Side-chain recognition between a minibinder and a Microbacterium head-to-tail adaptor

A surface that mixes acidic and nonpolar side chains poses a double problem: a partner must cover the hydrocarbon while compensating any charged group that it deprives of water. The site considered here, on the head-to-tail adaptor from Microbacterium, is such a surface, built from helices and adjoining loops. Its partner is a helical minibinder of 68 residues.

Target sequence: MAVDWITPDELPDLWDTAEGIDEDLRADMLDAAQDACEAWVPEVGDPERPRDRTIRLAQLTLVRGLWNDAIADEGGSIGGDGFDFNPPWLAREARRMMRPPRGGAPATGHEPDPEPIPESV

Starting binder sequence: GKRKHKGYSPALQAASDEAADILPEIKQDKIDDMVEELKDEDGEFSEIGEEAAIQLYRIAAMIWKAAQ

Modelled complex:
Amino acid sequence: MAVDWITPDELPDLWDTAEGIDEDLRADMLDAAQDACEAWVPEVGDPERPRDRTIRLAQLTLVRGLWNDAIADEGGSIGGDGFDFNPPWLAREARRMMRPPRGGAPATGHEPDPEPIPESV
Amino acid sequence: GKRKHKGYSPALQAASDEAADILPEIKQDKIDDMVEELKDEDGEFSEIGEEAAIQLYRIAAMIWKAAQ
């Protein structure tokens, strides 16, 4: 496989919170995220296929989303005022990274395209 | 609450049911939405997409339990 998928050992280097997550659970989250990315990503050779580092970023985005949604309080509030900062799962964002919408416009209801967090990884 | 989902195979429905025994309804709503993103344009799961959906139900339940 051409993509350098994130390993449980390296996950805390990319996302500090993972240091507090059990290594077996890290592996399970990473495996689930990898499978989702593989389901979305265009086949090797397709001109719409993103770079491997973008696919790896999508894996990270999914893992963070799985964790943050599970630990969020009821209603998804993080900031304390009850507004929905916790958008739909980061799955929609990760899918957009791998299959950009044709209309040219970003998906509604999301902030403009966030900067890729780990470009040098 | 257990939920019936269109287009789910028996294996995927079983994974959803197992997660429903563990997850509160709000968390079920969120994982269901994520699994819907794995369907193709025709509303079908590919082989890899189905495996990913099963794992997502399992792992969402496991993370929630670990956070308790």
């Amino acid at each position: 496989m051409a993509v350098d998928w994130i390993t449980p050992d390296e996950l805390p280097d990319l996302w500090d919170t993972a240091e507090g997550i059990d290594e077996d659970l890290r592996a399970d989250m990473l495996d689930a995220a990898q499978d989702a990315c593989e389901a979305w990503v265009p086949e090797v050779g397709d001109p719409e296929r993103p770079r491997d580092r973008t696919i790896r970023l999508a894996q990270l985005t999914l893992v963070r989303g799985l964790w943050n949604d599970a630990i969020a309080d009821e209603g998804g509030s993080i900031g304390g005022d009850g507004f929905d900062f916790n958008p739909p799962w980061l799955a929609r964002e990760a899918r957009r990274m791998m299959r950009p919408p044709r209309g040219g416009a970003p998906a509604t209801g999301h902030e403009p395209d966030p900067e890729p967090i780990p470009e040098s990884v | 609450g257990k939920r019936k989902h269109k287009g789910y195979s028996p294996a995927l429905q079983a994974a959803s049911d197992e997660a429903a025994d563990i997850l509160p309804e709000i968390k079920q709503d969120k994982i269901d939405d994520m699994v819907e993103e794995l369907k193709d344009e025709d509303g079908e799961f590919s082989e890899i997409g189905e495996e990913a959906a099963i794992q997502l139900y399992r792992i969402a339940a496991m993370i929630w339990k670990a956070a308790q």

All structures and effects on binding described here are computed, and none has been measured. Each variant is compared with the parent sequence, meaning the best design up to that point, and every replacement is in the binder.

1. With A52->E, predicted affinity decreases. In the parent sequence, A52 lies on the binder's third helix and rests against target D35. The variant cannot be placed reliably on the target, but glutamate would plausibly bring both extra bulk and a repelling charge to that aspartate. Alanine stays.

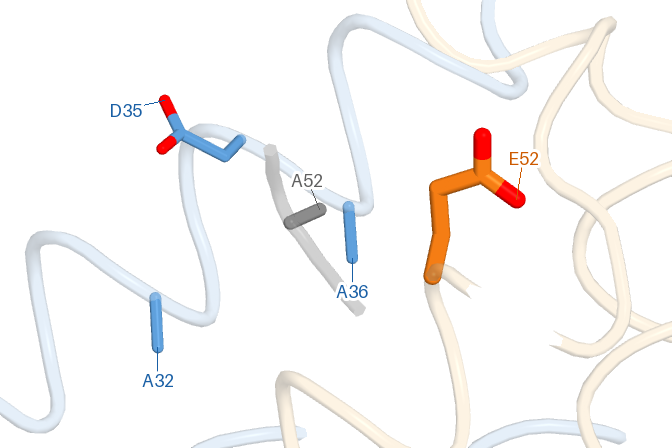
A52->E overlaid on the parent's pose near target A32, D35 and A36, with the old side chain gray, the new one orange and target residues blue. Dashes in these pictures mark polar contacts in a single prediction; the text counts only contacts that most of the models share.

2. K27->L gives a predicted loss. From the second helix, K27 lies against target D69 and hydrogen-bonds to the backbone of D69 and A72. The variant's binding geometry is uncertain, but a leucine side chain cannot donate hydrogen bonds, which probably accounts for the loss. Lysine is retained.

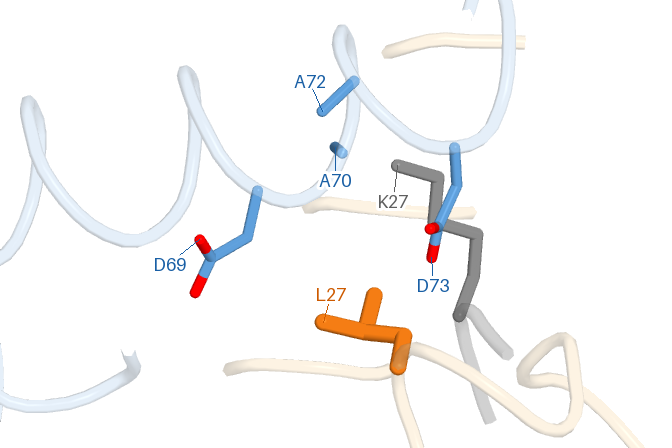
K27->L beside target D69, A70, A72 and D73.

3. The I63->F variant is predicted to bind more weakly. I63, on the third helix, occupies a nonpolar patch formed by target M29, L66, W67 and A70. Phenylalanine is also hydrophobic, yet no dependable model of its complex emerges. Its larger, rigid ring may fit poorly where a branched aliphatic group sits, and the parent sequence stands.

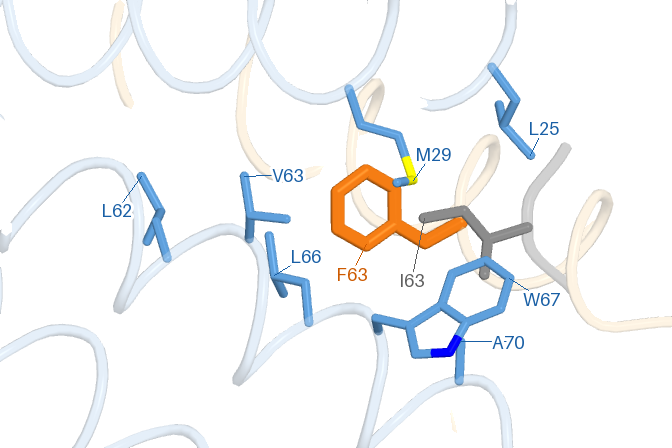
I63->F among target L25, M29, L62, V63, L66, W67 and A70.

4. Q55->K produces a large predicted gain. Glutamine at this third-helix position only grazes target A32 and D35, whereas lysine packs against both and forms salt bridges with D31 and D35. These aspartates lie about a helical turn apart, so a flexible cation can reach them together, a likely source of the gain. Elsewhere, binder K27 and K30 add hydrogen bonds to the backbone of target A70 and N86, respectively, and binder E41 pairs with target R102. This variant becomes the parent sequence.

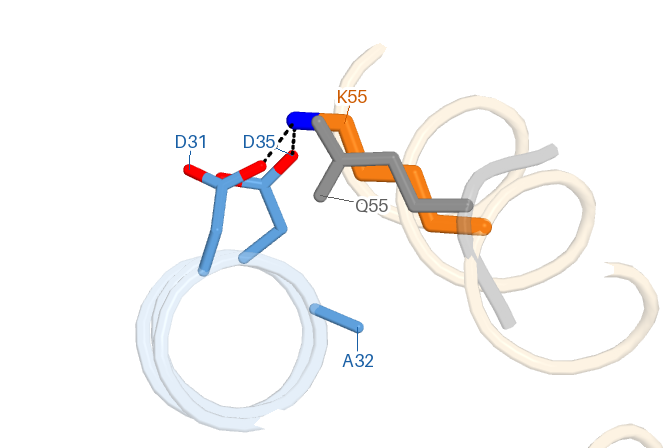
Q55->K with target D31, A32 and D35.

5. With A52->I, predicted affinity decreases sharply. In the current parent, the alanine methyl group sits against target D35 and A36. Isoleucine leaves the binder without a well-defined placement and is not kept. Because it carries no charge, the result suggests that size alone is a constraint where these helices meet.

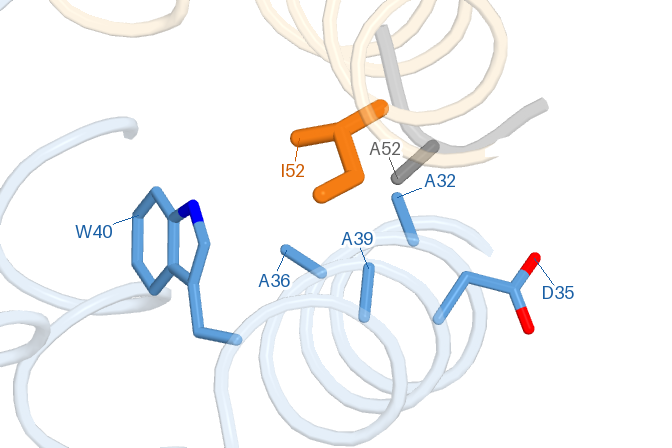
A52->I near target A32, D35, A36, A39 and W40.

6. The I59->V variant is predicted to bind more tightly. Valine is one carbon smaller, yet from the third helix it touches the same target residues, D28, M29 and L66. New contacts appear elsewhere: binder K27 meets target I71, M34 meets target D69, and M62 meets target D28, although K27 gives up its hydrogen bond to target A70. The smaller side chain may let neighboring surfaces settle together. V59 is carried forward alongside K55.

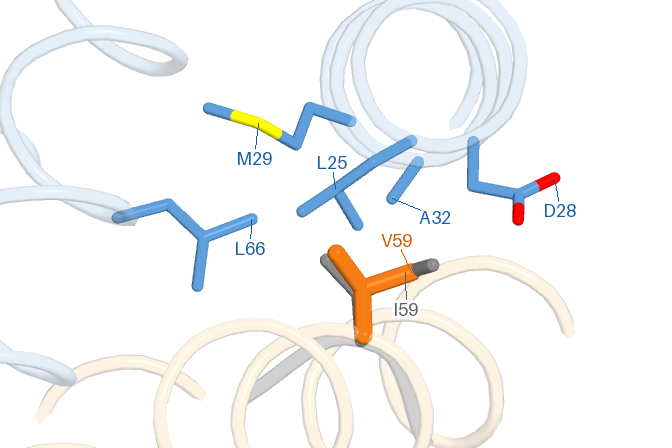
I59->V among target L25, D28, M29, A32 and L66.

7. V59->N/I63->T brings a large predicted loss. N59 hydrogen-bonds to the backbone of target D28 and still touches M29, but lacks valine's contact with L66. T63 keeps target L25, W67 and A70 while losing M29, L66 and I71. Thinner hydrophobic coverage and the cost of burying polar groups probably outweigh the new interactions, which include a salt bridge from binder K27 to target D69. The share of each replacement cannot be separated, and neither is kept.

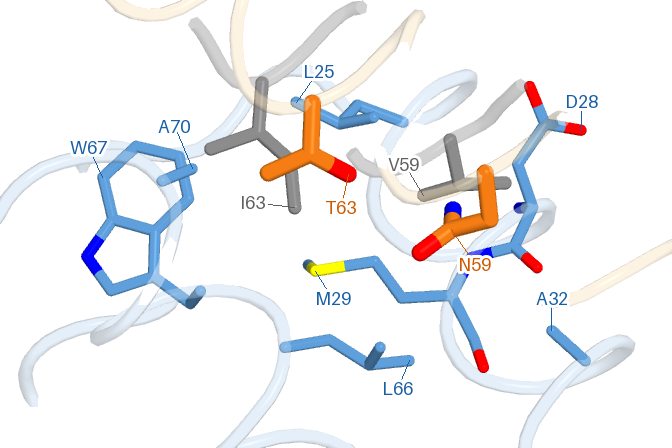
V59->N/I63->T with target L25, D28, M29, A32, L66, W67 and A70.

8. I26->K leaves predicted affinity essentially unchanged. I26, on the second helix, has no persistent target contact in the parent, while lysine reaches target E74 without forming a salt bridge. Other contacts shift in both directions: binder K27 regains its hydrogen bond to target A70, for example, while binder V59 loses target L66. These exchanges appear to balance, and the parent sequence keeps I26.

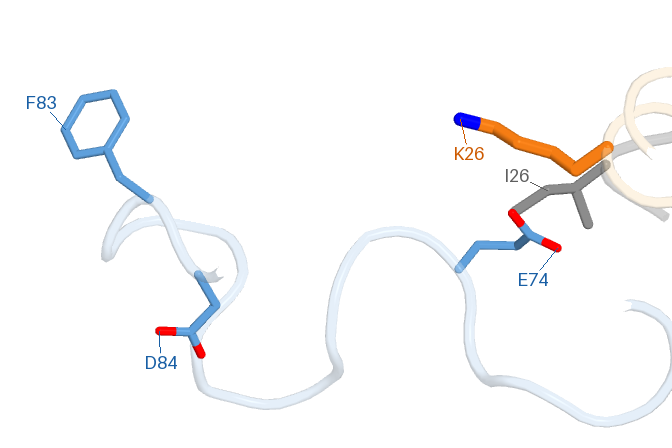
I26->K near target E74, F83 and D84.

9. The A52->R variant is predicted to bind much more weakly. A positive charge might seem suited to target D35, which alanine touches along with A36, but the arginine variant yields no trustworthy arrangement of the two proteins. Acidic, nonpolar and basic replacements have now all fared poorly here, making lack of room the simplest shared explanation. A52 remains.

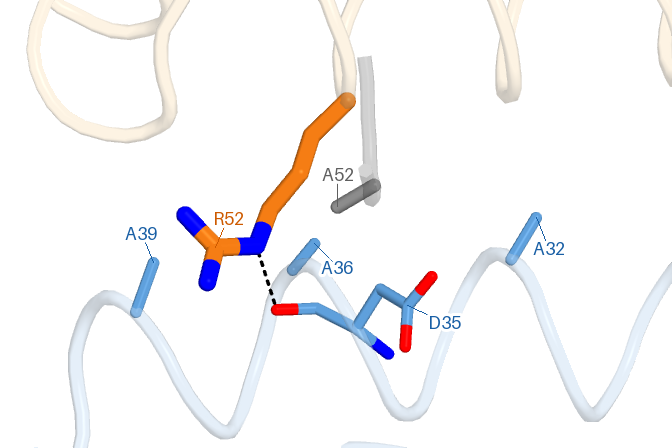
A52->R beside target A32, D35, A36 and A39.

10. K55->R causes a steep predicted loss. Arginine lies against target D31, A32 and D35 as lysine does, and keeps the salt bridge to D35, but the bridge to D31 disappears. Binder M62 also loses target L25, while V59 gains target A32 and E51 is no longer close to the like-charged target D35. The broad guanidinium group may fit the aspartate pair less well than a compact ammonium group, although these mixed changes do not fully explain so large an effect. Lysine is kept.

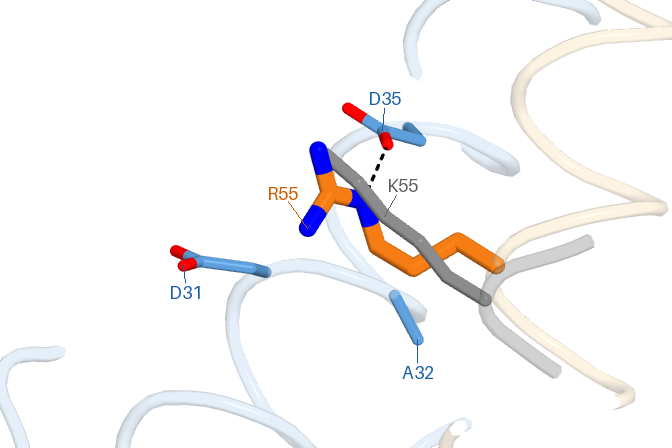
K55->R with target D31, A32 and D35.

11. With L56->I/A67->Q, predicted affinity decreases greatly. Both positions are on the third helix, where the parent's L56 touches target L66 and its A67 touches target I71. Isoleucine moves a branch closer to the backbone, and glutamine puts a longer, polar group in place of a methyl. Either could disturb nonpolar packing, but the modelled complex is too uncertain to interpret and neither replacement is tested alone. Both are set aside.

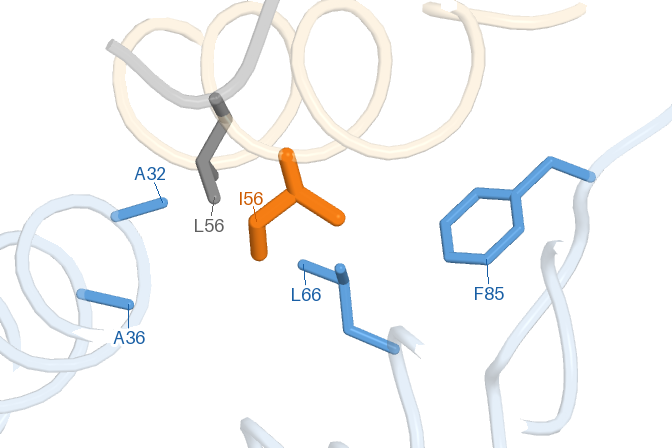
The L56->I replacement near target A32, A36, L66 and F85.

12. K55->Q, which restores the starting residue in the presence of V59, gives a predicted loss. Glutamine hydrogen-bonds to target D35 and the backbone of A32, but the salt bridges to D31 and D35 are gone, as is some packing by binder K27, V59 and I63. Neutral hydrogen bonds seem an incomplete substitute for lysine's ion pairs, and K55 stays. Since arginine fares worse still, shape probably matters here as well as charge.

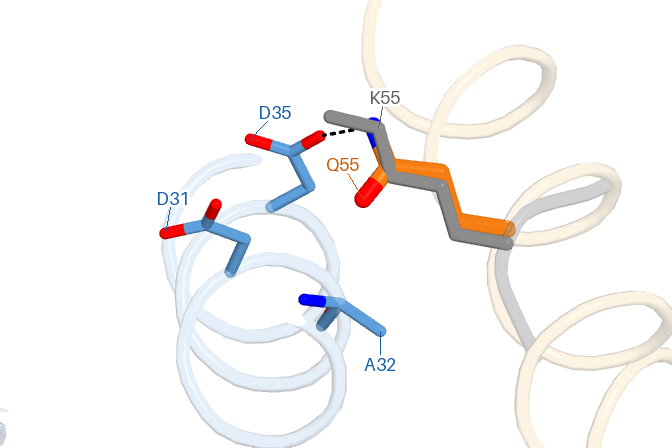
K55->Q with target D31, A32 and D35.

13. K30->R makes no appreciable difference to predicted affinity. In the parent, this second-helix lysine rests against target D69. Arginine adds a salt bridge to that residue and reaches target P87 and P88. However, binder K27, M34 and V59 lose contact with target I71, D69 and L66, respectively, which may cancel the local benefit. The parent sequence is unchanged.

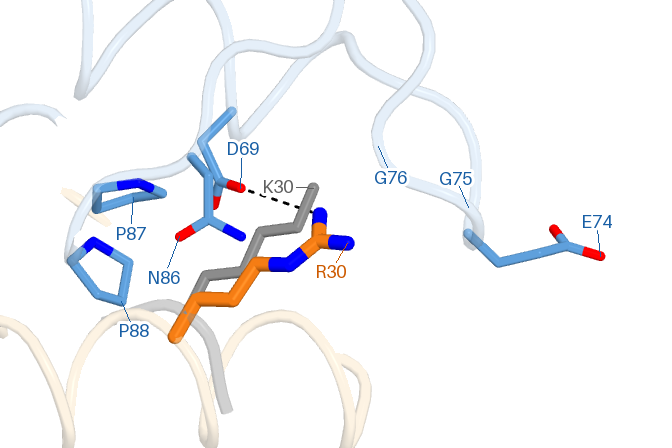
K30->R among target D69, E74, G75, G76, N86, P87 and P88.

14. The E37->V variant is predicted to bind far more weakly. E37, on the second helix, faces a basic part of the site: it lies along target R92 and R95, forms a salt bridge with R92, and makes backbone hydrogen bonds with W40 and R95. No reliable complex is obtained with valine. Loss of the negative charge is a likely cause, and valine's shorter reach and lower helix propensity may contribute. Glutamate is retained.

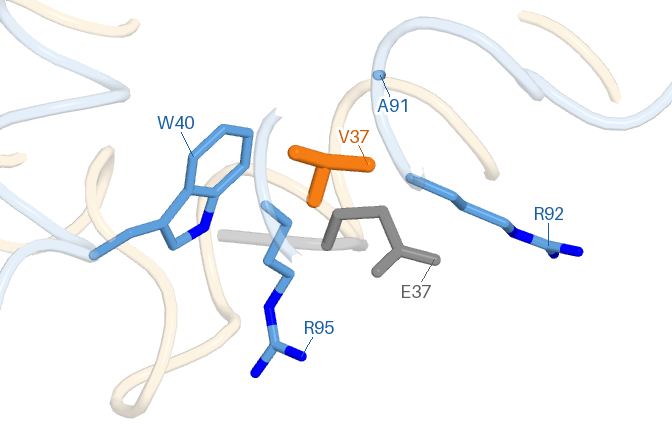
E37->V overlaid on the parent's pose near target W40, A91, R92 and R95.

15. With I26->K/E51->K, predicted affinity increases. Where I26 has no lasting contact, K26 touches target E74 and forms a salt bridge with D84. On the third helix, E51 holds a negative charge near target D35, and K51 instead packs against that aspartate. Binder K30 also gains a salt bridge to target D69, though some nonpolar contacts are lost elsewhere. Because I26->K alone is neutral in the same parent, the gain appears to depend on E51->K, perhaps through relief of repulsion, either alone or in concert with K26. Both replacements enter the parent sequence.

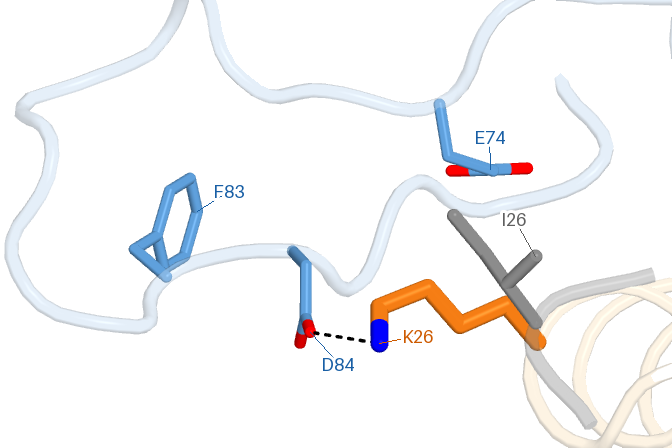
The I26->K replacement with target E74, F83 and D84.

16. A52->H results in a large predicted loss. Alanine still lies against target D35 and A36 in the new parent, and with histidine the binder's position on the target is unresolved. The imidazole ring presumably meets the same shortage of space as glutamate, isoleucine and arginine, so alanine is kept.

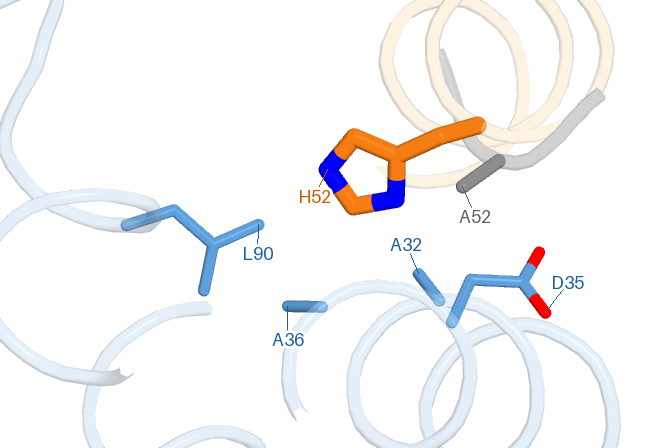
A52->H near target A32, D35, A36 and L90.

The best design of the series carries I26->K/E51->K/Q55->K/I59->V. Its interface is modelled with confidence, and it is predicted to bind much more tightly than the starting design.

Final binder sequence: GKRKHKGYSPALQAASDEAADILPEKKQDKIDDMVEELKDEDGEFSEIGEKAAIKLYRVAAMIWKAAQ

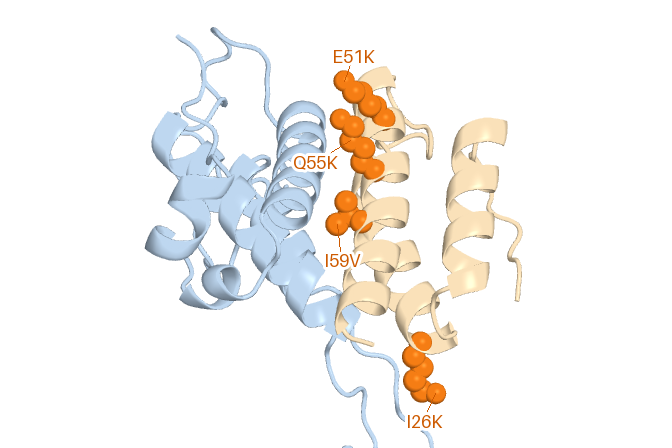
The whole final complex, with the target pale blue, the binder pale orange and the side chains that differ from the start as orange spheres.

Against this target, the predictions favor charges matched to each part of the site. The clearest case is lysine at binder position 55, which bridges target D31 and D35 as neither glutamine nor arginine does. Nearby, lysine is preferred to glutamate at position 51, at least when K26 is present to meet target D84. On the second helix, the models favor a hydrogen-bond donor, K27, for the target backbone at D69, A70 and A72, and an acid, E37, for target R92 and R95. Binder position 30 accepts either lysine or arginine beside target D69.

Between these polar anchors, the predictions favor closely sized aliphatic side chains on the binder: alanine at 52 against target D35 and A36, valine at 59 against target D28 and M29, and isoleucine at 63 in the patch around target L66 and W67. Binder L56 and A67 are preferred to the one pair of alternatives examined. The changes to avoid, by the same predictions, are added bulk at 52, phenylalanine at 63, polar residues at 59 and 63 together, and hydrocarbon in place of the charged groups at 27 and 37.